Substitutions in a nanobody against a Rhodospirillales transcriptional regulator

The starting design was a 119-residue nanobody (VHH) lying against strands and neighboring loops of a DNA-binding transcriptional regulator from Rhodospirillales. All structures and binding outcomes here were computed, and none was measured in an experiment.

Target sequence: MTMATCHECGAEMVRDIRPMEFTYKGHTLTVQQPGWYCACGEGVLTPEDSAVTQAEYVAFRDQVDGILPPAEVRRIRKRLGLQQKQAGVVLGGGASAFGKYERKDGKPSLAMSNLLRLLDKDPSRLQEIAPEEKRA

Starting nanobody: EVQLVESGGGVVQPGGSLRLSCAASGFWFGDIYMSWVRQAPGKGPEWVSRINDDGSKTYYADSVKGRFTISRDNSKNTLYLQMNSLRPEDTALYYCARWISPNRWKIMSSQGTLVTVSS

In silico complex, binder last:
């Protein structure tokens, strides 16, 4: 195993997994973060270390921002009876939008996320926004 | 998303000079301390230098003092490392790293830029 030396105290750093806390808009996430750590409190996270927790952090920020995750977008779209292209045309964002949301290739806006939440509570309200006669 | 992108690496002879740049985006660059960290093949990360948020305080590993100079331009969101009097032992991938307060942890960039010092 390679060794790293702490620049603050000169001690040998160790590979470990330690809790790391993120704060975002008053909300807190704690992840288990692999890294190089020293008893003096210093730490170094390599690119490989950061990659381990990246998805968890992104999901946390999206949740705090009120952004629907891909699985929820897919669930609600199917409940509304809409195909991916149709959903983007009818609800907004264009024909490719829902495909991107569901592949995590982009994310819905807060406004789109809230619209989908309201429609999930009462799918019949789709008629108020996009009546069938307008979906020609 | 946070991005740190290094450039300026290359192959130089001993005694030569290189200037590394790190372009930052996706965070408030001017509000945080930055570091350079290097990693030679088969070795763990080695801290090289640190600079505070406004650039008024700089710190160096003993192995590079007097030869390397860290600086930043907060108007361009860019961190620099001027490397003079390069030695073969300076050969490494060089990463810029942002600090996570209050833990004093350094998050290395994903790519780095390679510096090779050889005859």
């Amino acid at each position: 195993m390679t060794m790293a030396t702490c620049h603050e105290c000169g001690a040998e750093m160790v590979r470990d997994i330690r809790p790391m806390e993120f704060t975002y808009k008053g909300h807190t996430l704690t992840v288990q973060q692999p890294g190089w750590y020293c008893a003096c409190g210093e730490g170094v996270l390599t690119p490989e270390d950061s990659a381990v927790t990246q998805a968890e952090y992104v999901a946390f920020r999206d949740q705090v921002d009120g952004i629907l995750p891909p699985a929820e977008v897919r669930r609600i779209r199917k409940r509304l009876g809409l195909q991916q292209k149709q959903a983007g045309v009818v609800l907004g964002g264009g024909a490719s939008a829902f495909g991107k949301y569901e592949r995590k290739d982009g994310k819905p806006s807060l406004a789109m996320s809230n619209l989908l939440r309201l429609l999930d509570k009462d799918p019949s309200r789709l008629q108020e926004i996009a009546p069938e006669e307008k979906r020609a | 998303e946070v991005q740190l992108v290094e450039s300026g690496g290359g192959v130089v002879q001993p005694g030569g000079s290189l200037r590394l740049s790190c372009a930052a985006s996706g965070f408030w660059f001017g509000d945080i301390y930055m570091s350079w960290v290097r990693q030679a093949p088969g070795k763990g990360p080695e801290w090289v230098s640190r600079i505070n948020d406004d650039g008024s305080k700089t710190y160096y590993a003993d192995s590079v003092k007097g030869r390397f100079t860290i600086s930043r331009d907060n108007s361009k969101n860019t961190l620099y490392l001027q490397m003079n009097s390069l030695r073969p032992e300076d050969t490494a991938l060089y990463y810029c790293a942002r600090w996570i307060s209050p833990n004093r942890w350094k998050i290395m960039s994903s790519q780095g830029t390679l510096v090779t010092v050889s005859s």

Numbering runs sequentially along each chain, without an antibody scheme. Binder K106 and M108 paired their backbones with the target strand at G43 and L45, while binder W105 and I107 covered nearby hydrophobic surface. Binder R50, R104 and K106 formed salt bridges in the target's acidic E8/E42 patch, and framework residues P45, W47 and Y95 added packing.

K106->F was predicted to be favorable for binding. The binder's lysine had formed a salt bridge with target E42. Phenylalanine instead rested against target H7 and kept the backbone hydrogen bonds to G43 and L45. With binder R104 already serving E42, a nonpolar side chain may have suited this spot better than another charge. This variant became the working design.

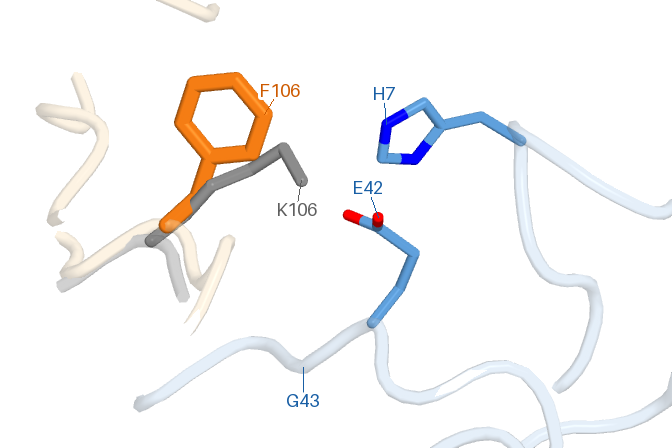
K106->F beside target H7, E42 and G43, with the old side chain in gray, the new one in orange and target residues in blue. Here and below, any dashes link polar atoms that lie close in one sampled model; a bond that most other predictions lack is treated as absent in the text.

With I100->D, the modeled complex stayed about as strong as before. Isoleucine had packed against target M20, which aspartate only grazed. Meanwhile, binder N103 gained contact with M20 and a hydrogen bond to the backbone of target E21, possibly offsetting the loss. The working design did not change.

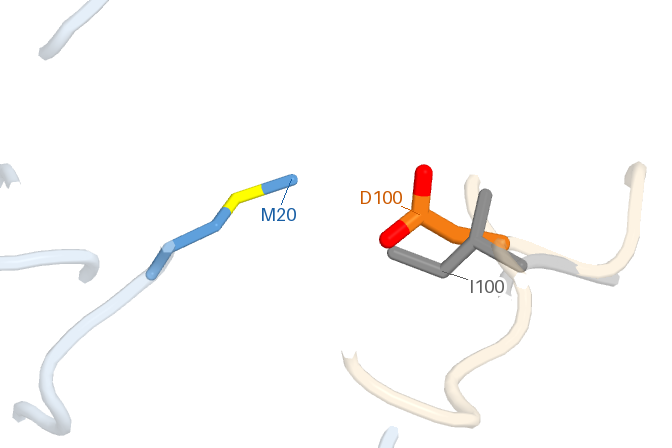
I100->D beside target M20.

In the N103->H variant, the predicted interaction with the target was roughly preserved. Asparagine had only skimmed target P19, M20 and G41, whereas histidine lay against M20 and E21 and hydrogen-bonded to the E21 backbone. The added contacts brought no clear benefit, and histidine was not kept.

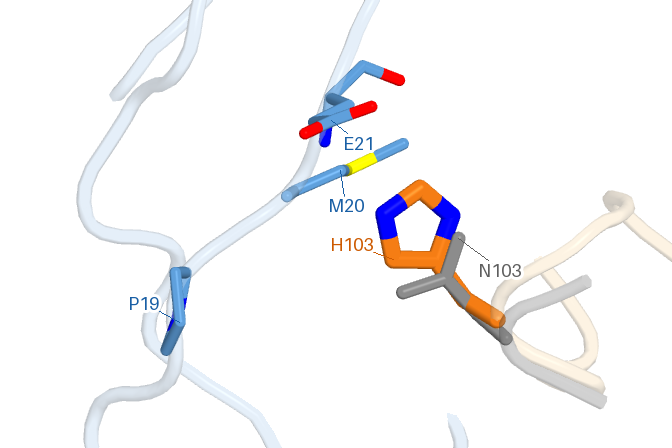
N103->H with target P19, M20 and E21.

R104->Y + W105->H weakened predicted binding and was dropped. Tyrosine lost the arginine's salt bridge to target E42. Histidine still touched target M20, Y37 and G43, but lacked the tryptophan's reach to R18, Q33, E42 and L45, and its hydrogen bond went to the backbone of G43 instead of G41. New contacts from binder N103 to target M20 and E21 evidently did not compensate. Either substitution could have been responsible.

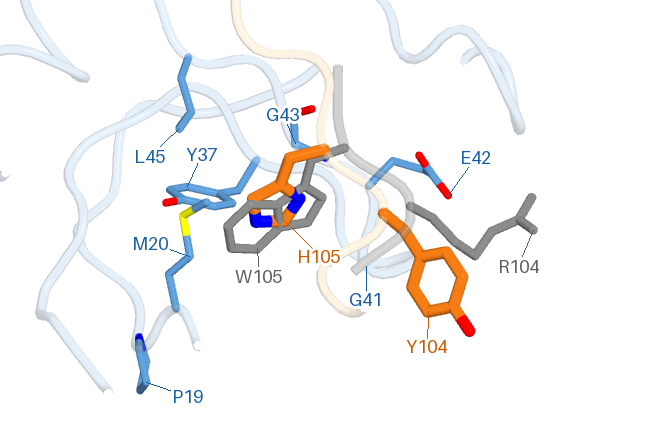
R104->Y + W105->H among target residues including M20, Y37, E42 and G43.

Against the working design, the W28->I + W105->L variant won on predicted affinity, and both substitutions were carried forward. Binder position 28 had no consistent target contact before or after. Leucine at 105 gave up the hydrogen bond to target G41 and the tryptophan's outer contacts but retained M20, Y37, G43 and L45, and binder N103 settled against M20. A compact aliphatic side chain may fit this hydrophobic patch well, although neither substitution was tested alone.

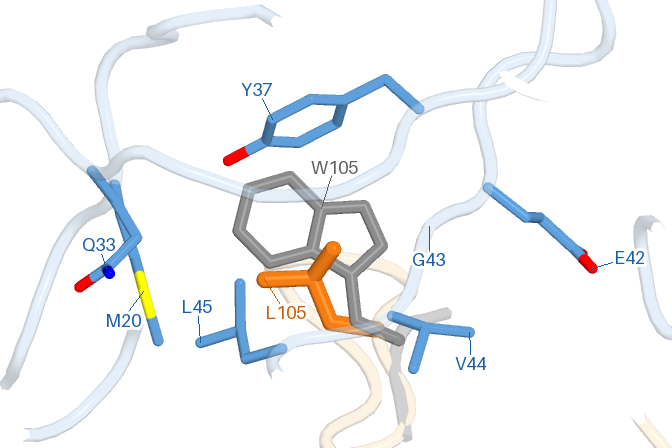
W105->L among target residues including M20, Y37, G43 and L45.

Edited by W99->V + F106->I, the binder was expected to hold the target far less strongly, and the pair was discarded. Valine lost the tryptophan's packing against target E42. Isoleucine merely brushed target L45, losing H7 and the backbone bonds to G43 and L45. Binder Y95 and N103 also left target P47 and M20, respectively, and binder R104 lost its backbone bond to G43. Such widespread losses suggest that the whole binder shifted, but they do not show which substitution moved it.

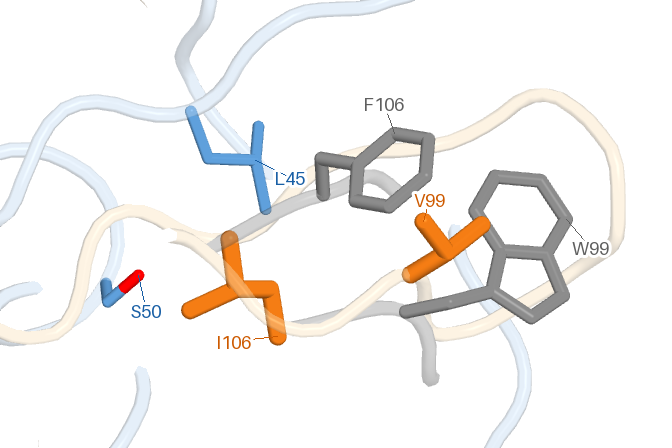
W99->V + F106->I near target L45 and S50, with the previous binder superimposed on the new pose.

L105->I had essentially no effect on computed binding, so leucine stayed. Both isomers touched target M20, G43 and L45, with isoleucine trading Y37 for V44. The patch appeared to accept either branching pattern in a hydrophobic side chain of this size.

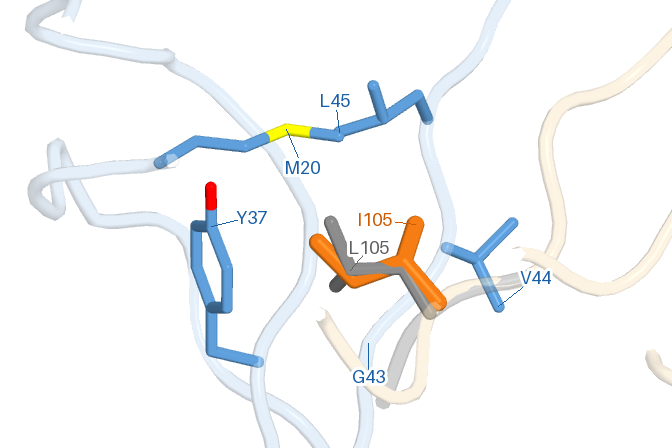
L105->I with target M20, Y37, G43, V44 and L45.

After R50->N + F106->Y, the predicted complex held together about as well as before, and neither substitution was kept. Binder position 50 exchanged its salt bridge with target E8 for a hydrogen bond and packing with H7. Tyrosine reproduced the phenylalanine's H7 contact and backbone bonds, as one might expect from such similar rings.

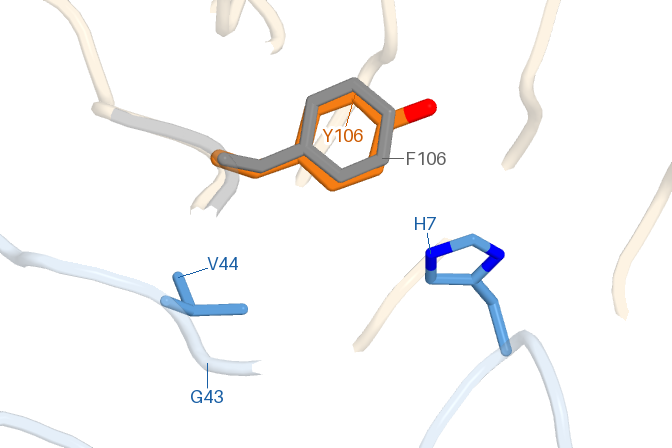
F106->Y beside target H7, G43 and V44.

In the F106->L variant, modeled binding was about the same, and phenylalanine remained. Leucine lost the packing against target H7 but maintained the backbone bonds to G43 and L45, while binder W99 gained a hydrogen bond to target E42. An aromatic ring against H7 therefore seemed optional, at least while the strand pairing survived.

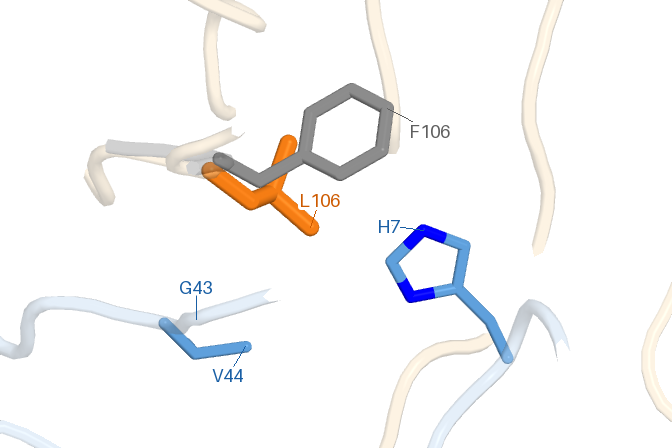
F106->L beside target H7, G43 and V44.

R104->F sharply weakened predicted binding and was rejected. The binder's arginine had packed against target E42 and formed a salt bridge with it, hydrogen-bonded to the C40 backbone, and paired its own backbone with G43. The variant could not be placed reliably on the target, so its contacts are unknown. Losing the side chain's charge and hydrogen-bond donors is a plausible cause.

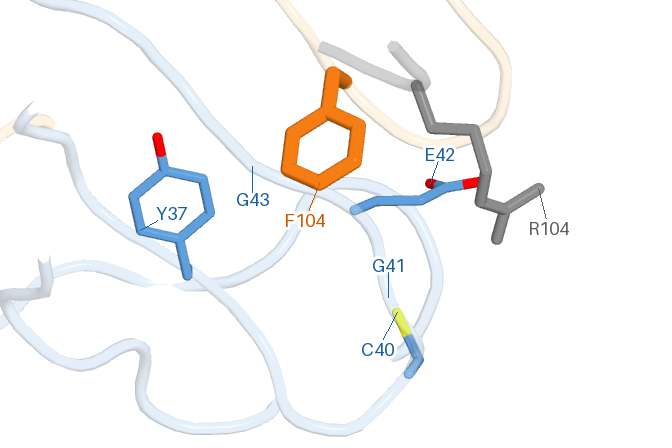
R104->F near target Y37, C40, G41, E42 and G43, with the variant superimposed on the earlier design's pose.

Compared with the working design, R50->N alone roughly tied on predicted affinity and was not adopted. The salt bridge to target E8 again gave way to a hydrogen bond and packing with H7. This framework salt bridge appeared replaceable by a neutral polar contact.

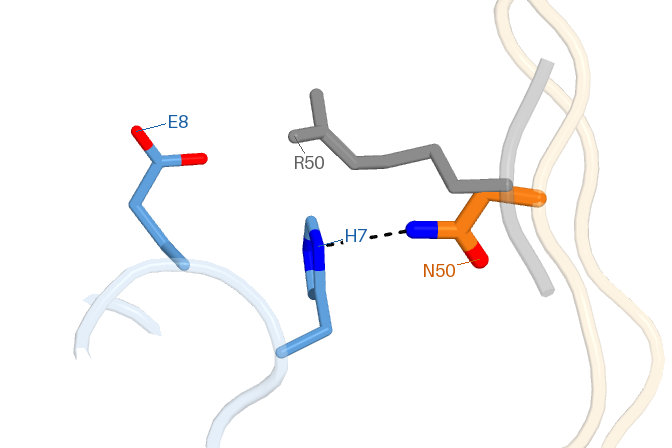
R50->N with target H7 and E8.

With R104->L, the nanobody was predicted to bind much less strongly, so arginine stayed. No dependable placement emerged for this variant either. Leucine can mimic part of arginine's hydrocarbon stem but offers nothing polar to target E42 or the C40 backbone, which suggests that hydrophobic bulk was not enough here.

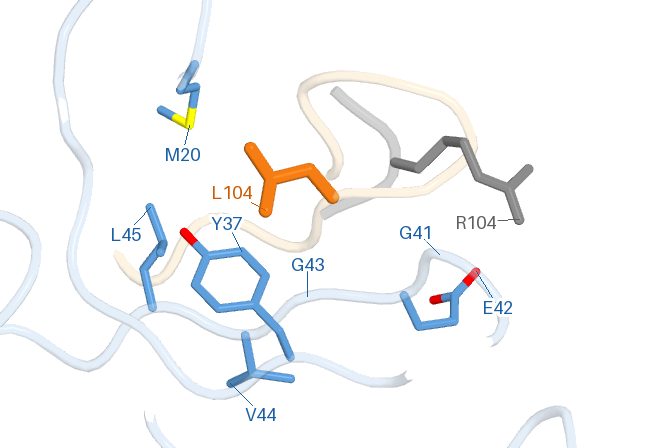
R104->L among target residues including Y37, G41, E42 and G43.

I100->F + L105->K was unfavorable for computed binding and was left behind. Phenylalanine packed against target M20 and F22, where isoleucine had only grazed M20. Lysine touched the same target residues as leucine: M20, Y37, G43 and L45. The contacts alone did not explain the decline. Placing a charge on that hydrophobic patch may have been costly, but the phenylalanine cannot be ruled out.

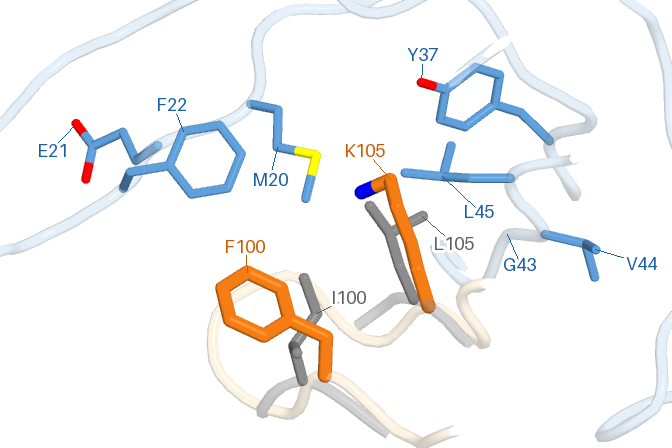
I100->F + L105->K among target residues including M20, F22, Y37 and L45.

Owing to I100->D, now made in the background containing I28 and L105, the predicted complex strengthened, and this variant became the working design. Both isoleucine and aspartate made only glancing contact with target M20, while binder P45 gained a backbone hydrogen bond with target T5. The local contacts offered no clear explanation. One possibility is that isoleucine had little packing left to lose, unlike in the earlier background where this substitution was neutral.

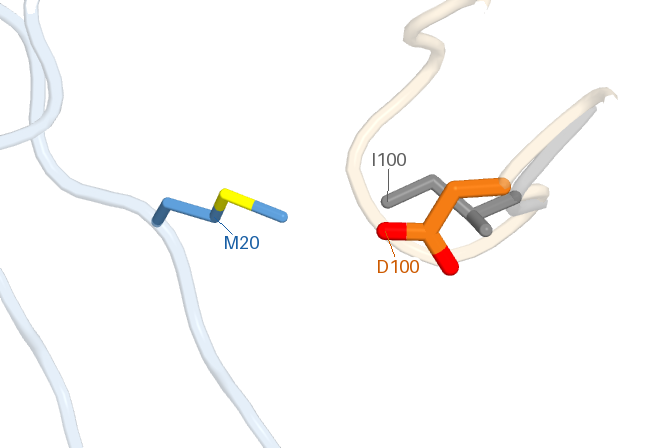
I100->D next to target M20.

In the F106->Y + M108->K variant, the predicted interaction was greatly weakened, and the pair was not kept. Tyrosine retained the contacts of phenylalanine. Lysine kept the backbone bond to target L45 and packing with L45, T46 and P47, but lost the methionine's contact with V44. Binder P45 also lost its bond to target T5, and binder R50 and W99 lost their contacts with target H7. Since tyrosine had been tolerated alongside R50->N, a charge at 108 is the likelier cause, though it was never isolated.

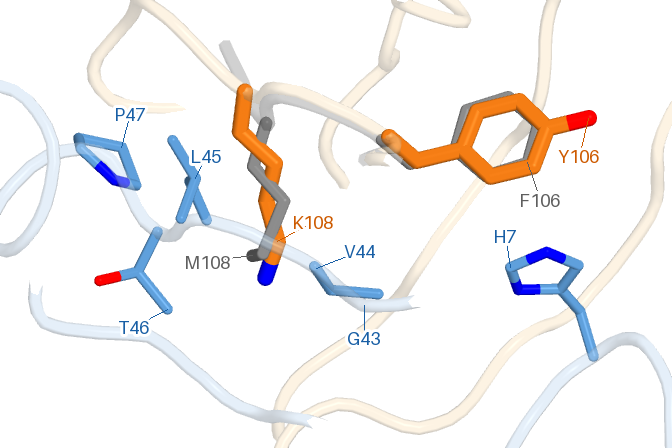
F106->Y + M108->K with target H7, G43, V44, L45, T46 and P47.

The best design overall carried W28->I + I100->D + W105->L + K106->F. Its predicted binding was far better than that of the starting design, with moderate confidence in the modeled interface.

Final nanobody: EVQLVESGGGVVQPGGSLRLSCAASGFIFGDIYMSWVRQAPGKGPEWVSRINDDGSKTYYADSVKGRFTISRDNSKNTLYLQMNSLRPEDTALYYCARWDSPNRLFIMSSQGTLVTVSS

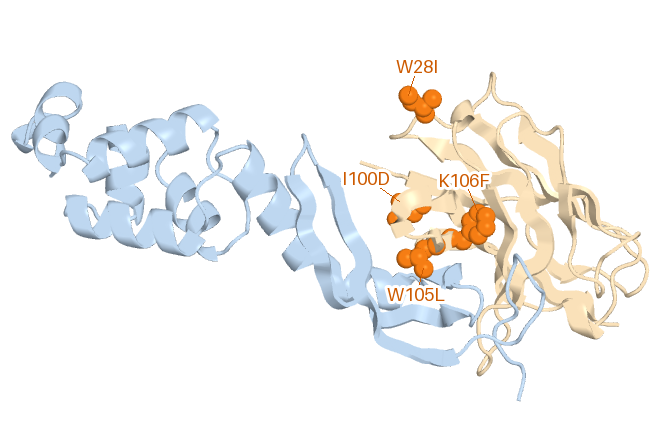
The whole final complex, with the target in pale blue, the binder in pale orange and side chains that differ from the start as orange spheres.

For this target, the predictions favored a binder whose backbone at 104, 106 and 108 paired with the target strand at G43 and L45. The clearest side-chain preference was for arginine at binder 104, facing target E42 and the C40 backbone. Binder 105 did well with leucine or isoleucine against target M20 and L45, and 106 with an uncharged residue such as phenylalanine or leucine. Binder I107 and M108 supplied hydrophobic packing along the strand, supported by framework P45, W47 and Y95. Binder positions 50 and 103 tolerated the alternatives tried, and aspartate at 100 helped only in the later background.

The predictions argued against replacing binder R104 with a hydrophobic residue. Less certainly, because the evidence came from paired substitutions, they also disfavored lysine at 105 or 108 and the combination of valine at 99 with isoleucine at 106.